A Nanobody on a Bacterial DUF2158 Domain: Side Chains at the Interface

The target is a bacterial DUF2158 domain-containing protein, and the binder is a nanobody. The binder covers two neighboring surfaces of the target. One is a mostly helical stretch from Pro32 to Lys43, where Leu35, Ile36, Ala38, Ala39 and Trp40 offer greasy contacts and Asp42 and Lys43 add charge, with Met31 in the loop just before it. The other is strand surface: Trp54 and the run from Thr59 to Asp63, which is polar and charged. No laboratory measurements were used here; the structures and all effects on binding are computed predictions.

Target sequence: MANYKVGSVVRLRSGGPDMTIKSIIGKEKKMPFTLIDAAWKDKGLNDGDPICVWFEGNTSKEDGFSLDLLDLIK

Starting nanobody: QVQLQESGGGLVQAGGSLRLSCAASGSISGIVITGWYRQAPGKLRELVAAITSSGIAEYADSVKGRFTISRDNAKNTVYLQMNSLKAEDTAVYYCNALQWLGHRDYEYWGQGTQVTVSS

Binder residues are numbered sequentially along the chain shown. In the starting model, binder Val32 and Ile33 (CDR1) and Trp100 (CDR3) lay against the helix. CDR2 added Ala50, Thr52, Ser54, Ile56 and Glu58, with hydrogen bonds from Ser54 to target Asp42 and from Glu58 to target Thr34. Each step below was compared with the working design, meaning the best design up to that point.

Step 1. The substitutions were I33V in CDR1 and H103Q in CDR3. The pair was predicted to weaken binding, so the working design stayed as it was. Ile33 had rested on target Leu35, Ile36 and Ala39, while His103 made only slight contact with Lys61. Neither replacement could be placed reliably in the model, so the contacts do not explain the result.

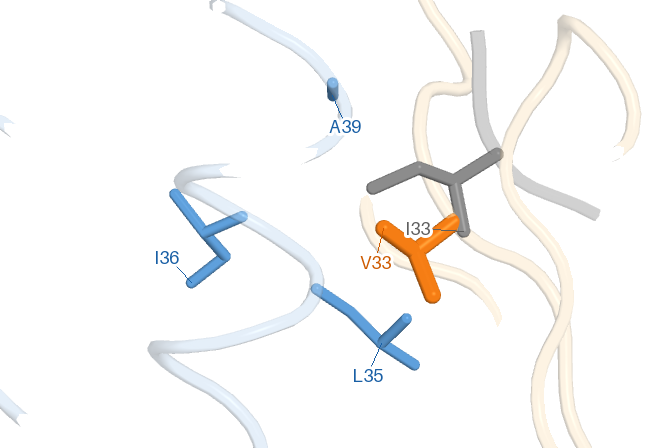
Close-up of I33V, with the old side chain in gray, the new one in orange and target residues Leu35, Ile36 and Ala39 in blue. Each close-up shows one of several predicted models, with close polar atoms joined by dashes; the text goes by what most predictions agree on, which may be fewer bonds.

Step 2. I33V was tried again, this time with D105T in CDR3. The pair was predicted to stabilize the complex by a large margin and became the working design. Val33 touched Leu35 and Ala39 only lightly, less than Ile33 had. Asp105 had made no steady contact, whereas Thr105 hydrogen-bonded to target Glu62. Replacing an acid near an acidic residue with a neutral, polar side chain may have helped, though the two substitutions were not separated.

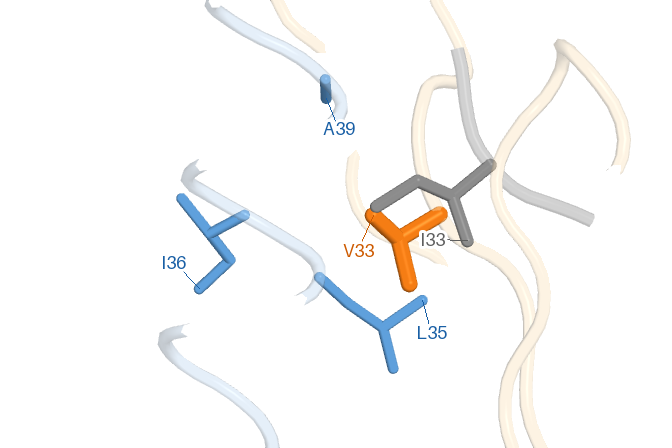
Close-up of I33V beside target residues Leu35, Ile36 and Ala39.

Step 3. Two CDR3 substitutions came next, W100I and H103Q. Together they ranked far worse, and the working design was kept. Trp100 had covered target Ala39, Trp40 and Lys43. His103 had packed against Trp54, Lys61 and Asp63, with a side-chain hydrogen bond to Asp63 and backbone pairing with Glu62. Neither new side chain had a trustworthy position. Isoleucine is smaller than tryptophan and not aromatic, which may be part of the cost.

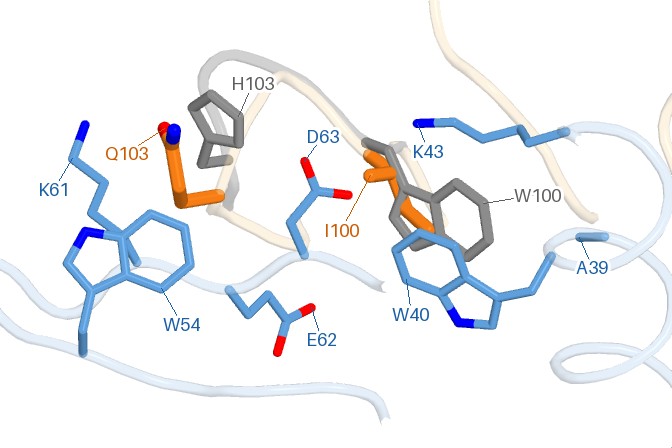
Close-up of W100I and H103Q, laid onto the earlier design's pose, with target residues Ala39, Trp40, Lys43, Trp54, Lys61, Glu62 and Asp63.

Step 4. V32Y in CDR1 was paired with T105I in CDR3. This was predicted to be badly damaging, and the working design did not change. Tyr32 still rested on target Ala39, as Val32 had. At 105, the hydrogen bond to Glu62 gave way to simple packing against the same residue. A likely reason is that isoleucine's side chain cannot hydrogen-bond to the acid, but V32Y may also have contributed.

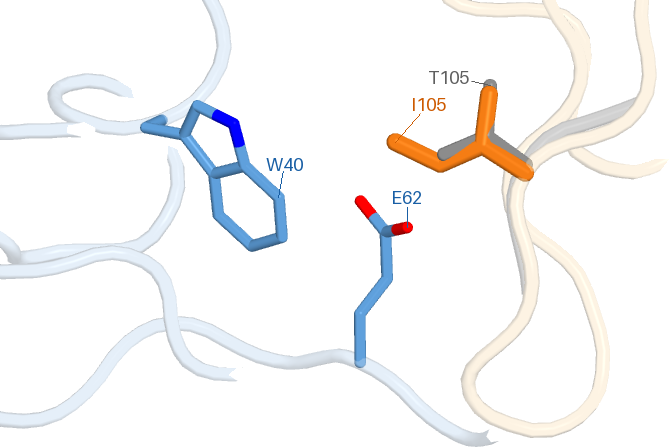
Close-up of T105I near target residues Trp40 and Glu62.

Step 5. Both substitutions fell in CDR2: A50Y and E58G. The pair was predicted to be tolerated, ranking about level with the working design, which was retained. Tyr50 packed on target Leu35 and Ala38, where Ala50 had only grazed Leu35. Gly58 lost everything Glu58 had supplied: packing on Met31, Thr34 and Leu35, and the hydrogen bond to Thr34. The gain at 50 may have offset the loss at 58.

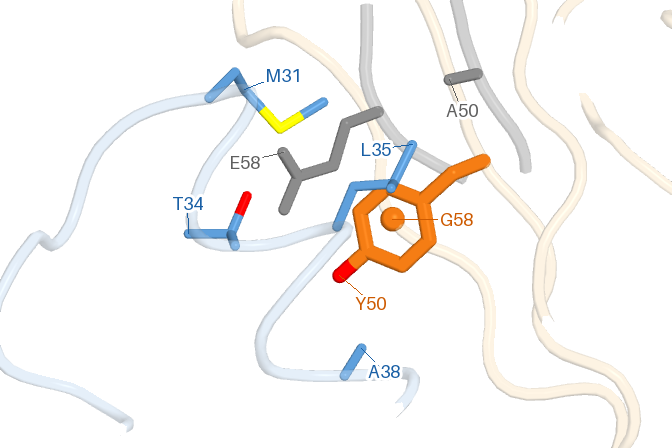
Close-up of A50Y and E58G with target residues Met31, Thr34, Leu35 and Ala38.

Step 6. In CDR3, W100F was combined with G102N. The pair was predicted to strengthen binding and was carried forward as the new working design. Phe100 kept the tryptophan's contacts with target Ala39, Trp40 and Lys43, and the backbone of residue 102 kept its hydrogen bond to Lys61. His103 lost its packing on Asp63. These contacts do not account for the improvement, nor do they show which substitution produced it.

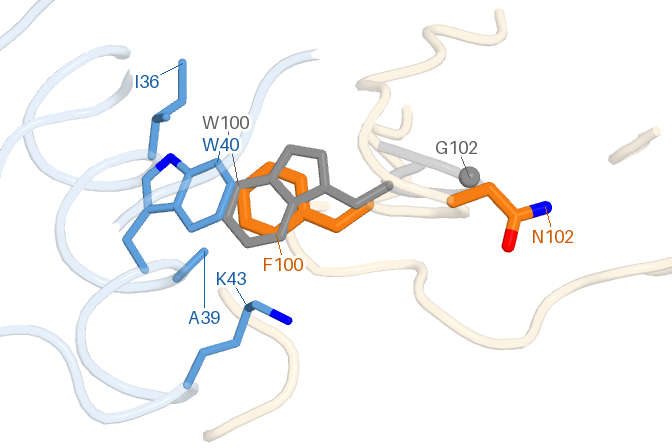
Close-up of W100F and G102N with target residues Ile36, Ala39, Trp40 and Lys43.

Step 7. V33K in CDR1 was joined by N102D in CDR3. The complex was predicted to be strongly destabilized, so the working design stood. Val33 had packed on target Leu35, and the backbone of Asn102 had bonded to Lys61; neither replacement could be located with confidence. Lysine brings a charge to a greasy patch, a plausible penalty, although the share due to N102D is unknown.

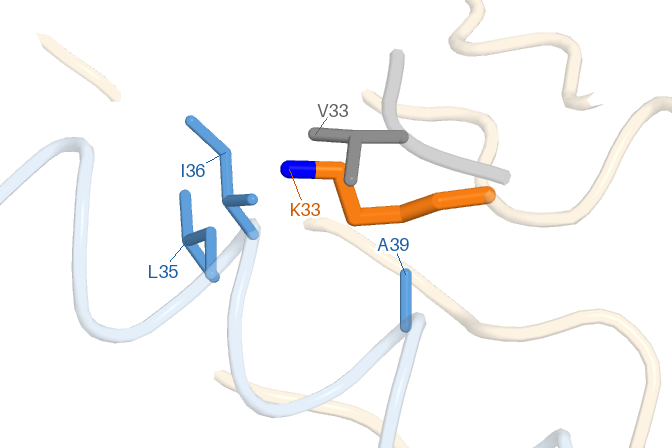
Close-up of V33K beside target residues Leu35, Ile36 and Ala39.

Step 8. The CDR3 substitutions were F100W and H103G. They ranked far worse, and the working design was left alone. Trp100 touched the same target residues as Phe100: Ala39, Trp40 and Lys43. Gly103 kept the backbone pairing with Glu62 but lost the packing on Trp54 and Lys61 and the hydrogen bond to Asp63. Glycine has no side chain to make those contacts, which probably mattered here.

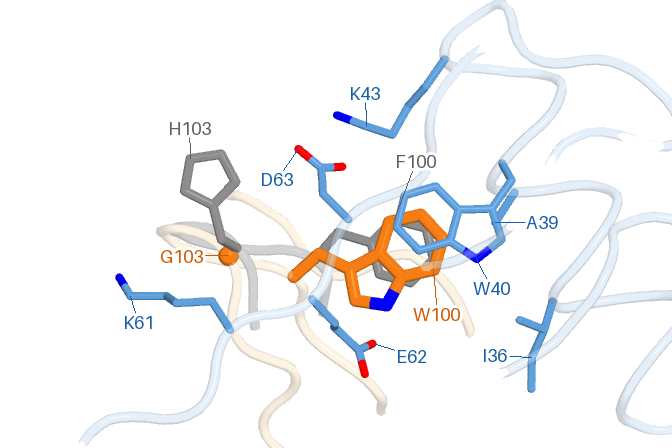
Close-up of F100W and H103G with target residues Ile36, Ala39, Trp40, Lys43, Lys61, Glu62 and Asp63.

Step 9. E58L in CDR2 was tested with N102W in CDR3. The combination was expected to hurt binding severely and was not adopted. Leu58 still packed on target Met31 and Leu35 but gave up the hydrogen bond to Thr34, which a hydrocarbon side chain cannot make. Trp102 only brushed Lys61, and the backbone hydrogen bond there was gone. Either loss could have contributed.

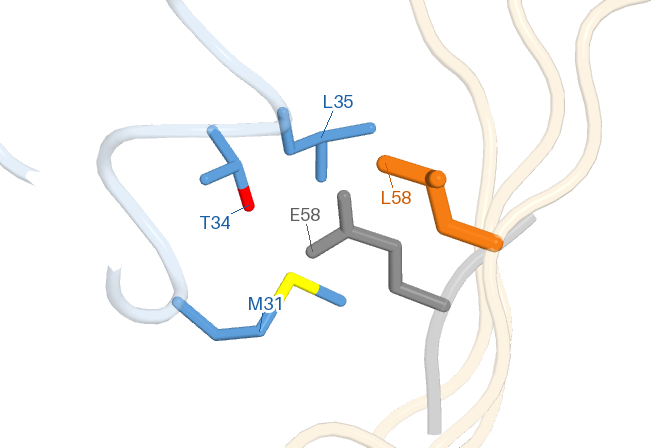
Close-up of E58L with target residues Met31, Thr34 and Leu35.

Step 10. V33N in CDR1 accompanied H103Q in CDR3. Binding was predicted to be much weaker, and the working design remained in place. Asn33 exchanged packing on target Leu35 for a hydrogen bond to that residue's backbone. Gln103 kept the contact with Trp54, the hydrogen bond to Asp63 and the backbone pairing with Glu62, but no longer packed on Lys61. A polar side chain may suit the greasy surface near Leu35 poorly.

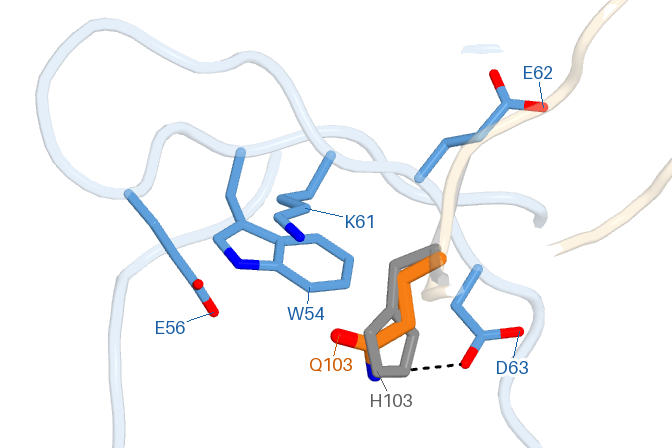
Close-up of H103Q with target residues Trp54, Glu56, Lys61, Glu62 and Asp63.

Step 11. A50Y in CDR2 returned, now with F100M in CDR3. The pair ranked worse, and the working design was kept. Tyr50 again packed on target Leu35 and Ala38, and Met100 reached the same three residues as Phe100. The binder shifted on the target, however, and Glu58 lost its contact with Met31. Methionine lacks an aromatic ring, which may matter against Trp40, but the shift makes any single cause doubtful.

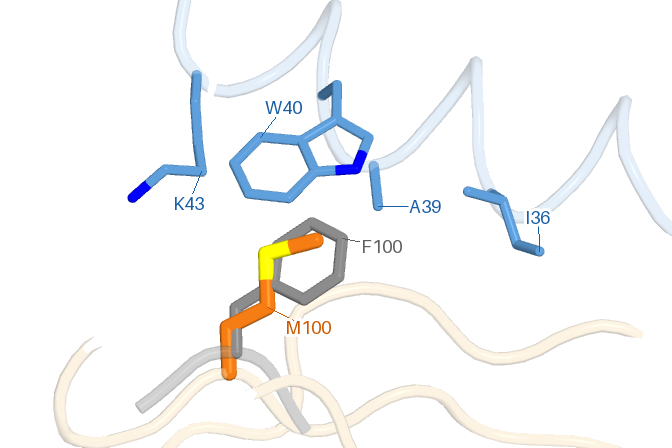
Close-up of F100M with target residues Ile36, Ala39, Trp40 and Lys43.

Step 12. T52L in CDR2 was made together with H103I in CDR3. This was predicted to be severely damaging, so nothing was carried forward. Thr52 had packed on target Leu35, and His103 had held Trp54, Lys61, Glu62 and Asp63. Neither new residue was placed reliably. Isoleucine's side chain cannot replace the histidine's hydrogen bond to Asp63, one possible reason for the drop.

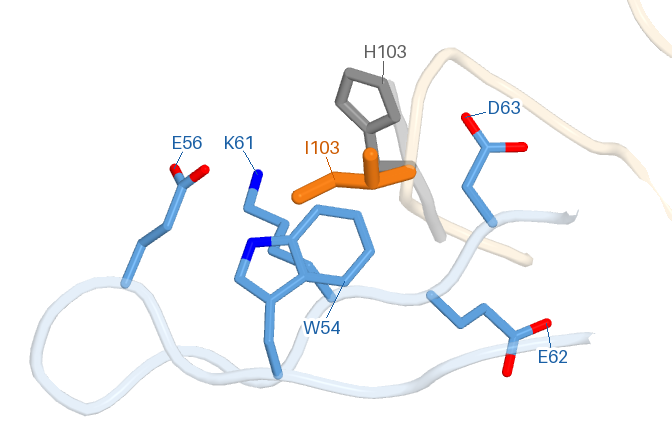
Close-up of H103I, laid onto the earlier design's pose, with target residues Trp54, Glu56, Lys61, Glu62 and Asp63.

Step 13. E58M in CDR2 was paired with T105L in CDR3. The complex was predicted to be greatly destabilized, and the working design held. Met58 packed on target Met31, Thr34 and Leu35 but lost the hydrogen bond to Thr34. Leu105 barely met Glu62, where Thr105 had hydrogen-bonded. Two polar links were thus replaced by greasy side chains, a likely but unseparated cause.

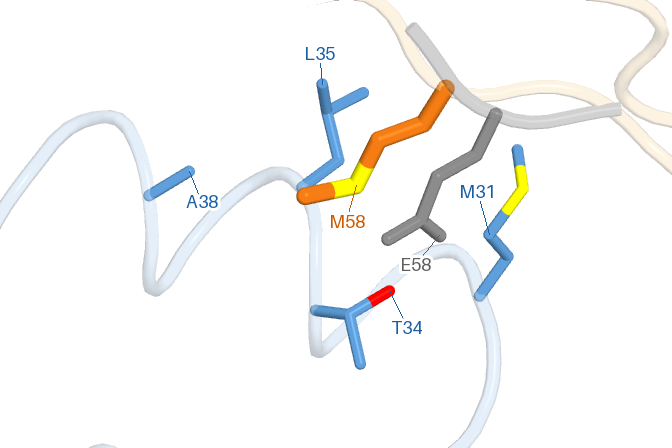
Close-up of E58M with target residues Met31, Thr34, Leu35 and Ala38.

Step 14. S54A in CDR2 was combined with T105D in CDR3, the latter restoring the starting residue. The pair ranked far worse and was dropped. Ser54 had hydrogen-bonded to target Asp42, and Thr105 to Glu62; neither replacement had a dependable position. Alanine's side chain cannot hydrogen-bond, and aspartate puts negative charge near Glu62, so both changes are suspects.

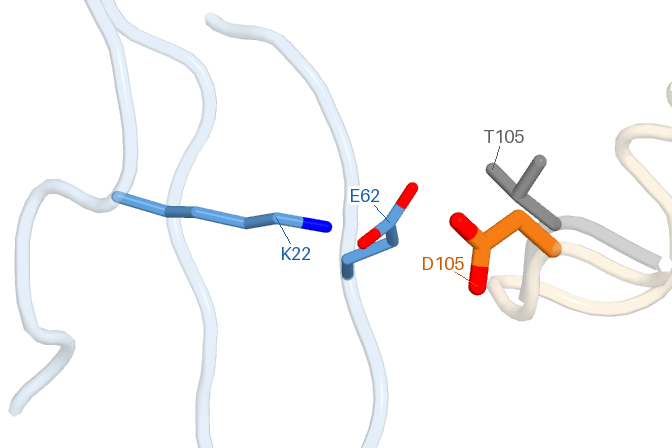
Close-up of T105D near target residues Lys22 and Glu62.

Step 15. V33L in CDR1 was joined by F100W in CDR3. Together they were predicted to be advantageous and became the working design. Leu33 packed on target Leu35, as Val33 had, and Trp100 kept the contacts with Ala39, Trp40 and Lys43. Ile56 also gained packing on Leu35, and His103 on Asp63. The larger side chains may fill the greasy surface better, but their separate effects are unknown.

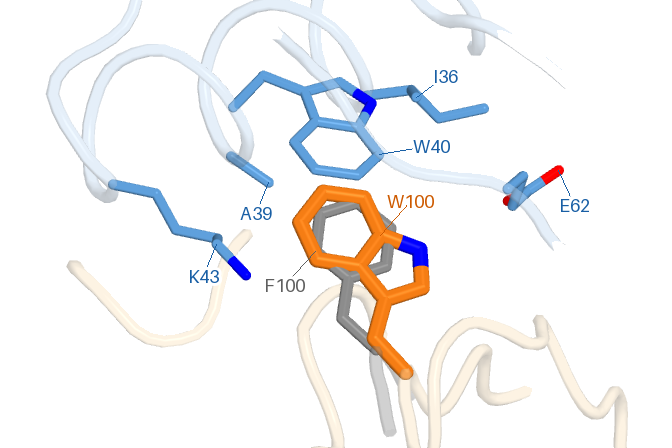
Close-up of F100W with target residues Ile36, Ala39, Trp40, Lys43 and Glu62.

Step 16. Two CDR3 substitutions, W100F and H103Q, were tried together. The result was predicted to be neutral, about level with the working design, which was retained. Phe100 met the same target residues as Trp100. Gln103 likewise kept the packing on Trp54, Lys61 and Asp63, the hydrogen bond to Asp63 and the backbone pairing with Glu62. The unchanged contacts fit the unchanged ranking.

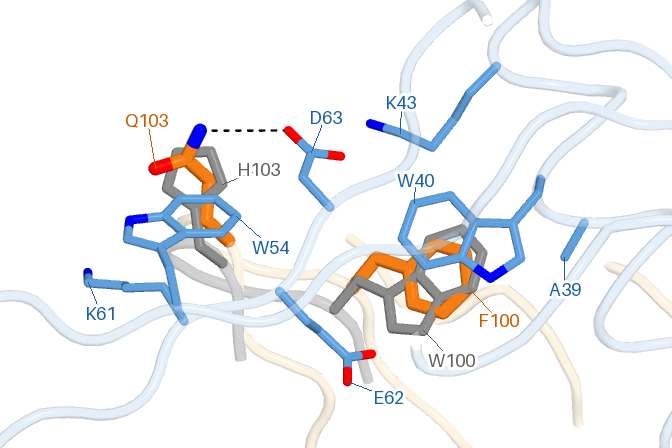
Close-up of W100F and H103Q with target residues Ala39, Trp40, Lys43, Trp54, Lys61, Glu62 and Asp63.

The best design overall was therefore the one from step 15. It differs from the start by I33L, G102N and D105T, and is predicted to bind far better.

Final nanobody: QVQLQESGGGLVQAGGSLRLSCAASGSISGIVLTGWYRQAPGKLRELVAAITSSGIAEYADSVKGRFTISRDNAKNTVYLQMNSLKAEDTAVYYCNALQWLNHRTYEYWGQGTQVTVSS

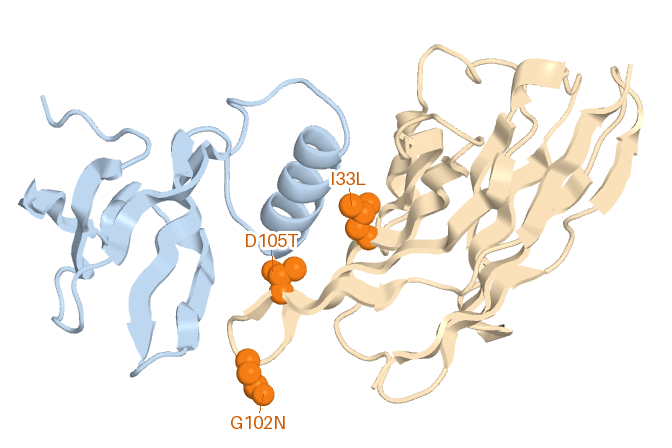
The whole final complex, with the target in pale blue, the binder in pale orange and the side chains that differ from the start as orange spheres.

What this target wants from a binder

The predictions favor matching each half of the surface with its own chemistry. Against the helix, position 33 wants an aliphatic side chain: leucine is in the final design, while lysine and asparagine appeared only in pairs that ranked far worse. Position 100 wants an aromatic. Tryptophan and phenylalanine both featured in improved designs, whereas isoleucine and methionine appeared only in losing pairs.

At the edge of the helix, polar CDR2 side chains look worth keeping: Ser54 for Asp42 and Glu58 for Thr34. Leucine and methionine at 58 came with large losses, although glycine was tolerated alongside A50Y. Tyr50 itself remains unresolved, and T52L and V32Y were seen only once each, in losing pairs.

Along the strands, position 105 favors threonine, which can hydrogen-bond to Glu62; aspartate, isoleucine and leucine there all accompanied large losses. Position 102 contributes through its backbone to Lys61, with asparagine preferred over the aspartate and tryptophan tried. At 103, histidine is the safe choice. Glycine and isoleucine came with large losses, while glutamine ranged from neutral to far worse depending on its partner. Above all, avoid charge at 33, loss of the aromatic at 100, and greasy or acidic side chains facing Glu62. Because every step changed two residues, these remain working rules, not proven single effects.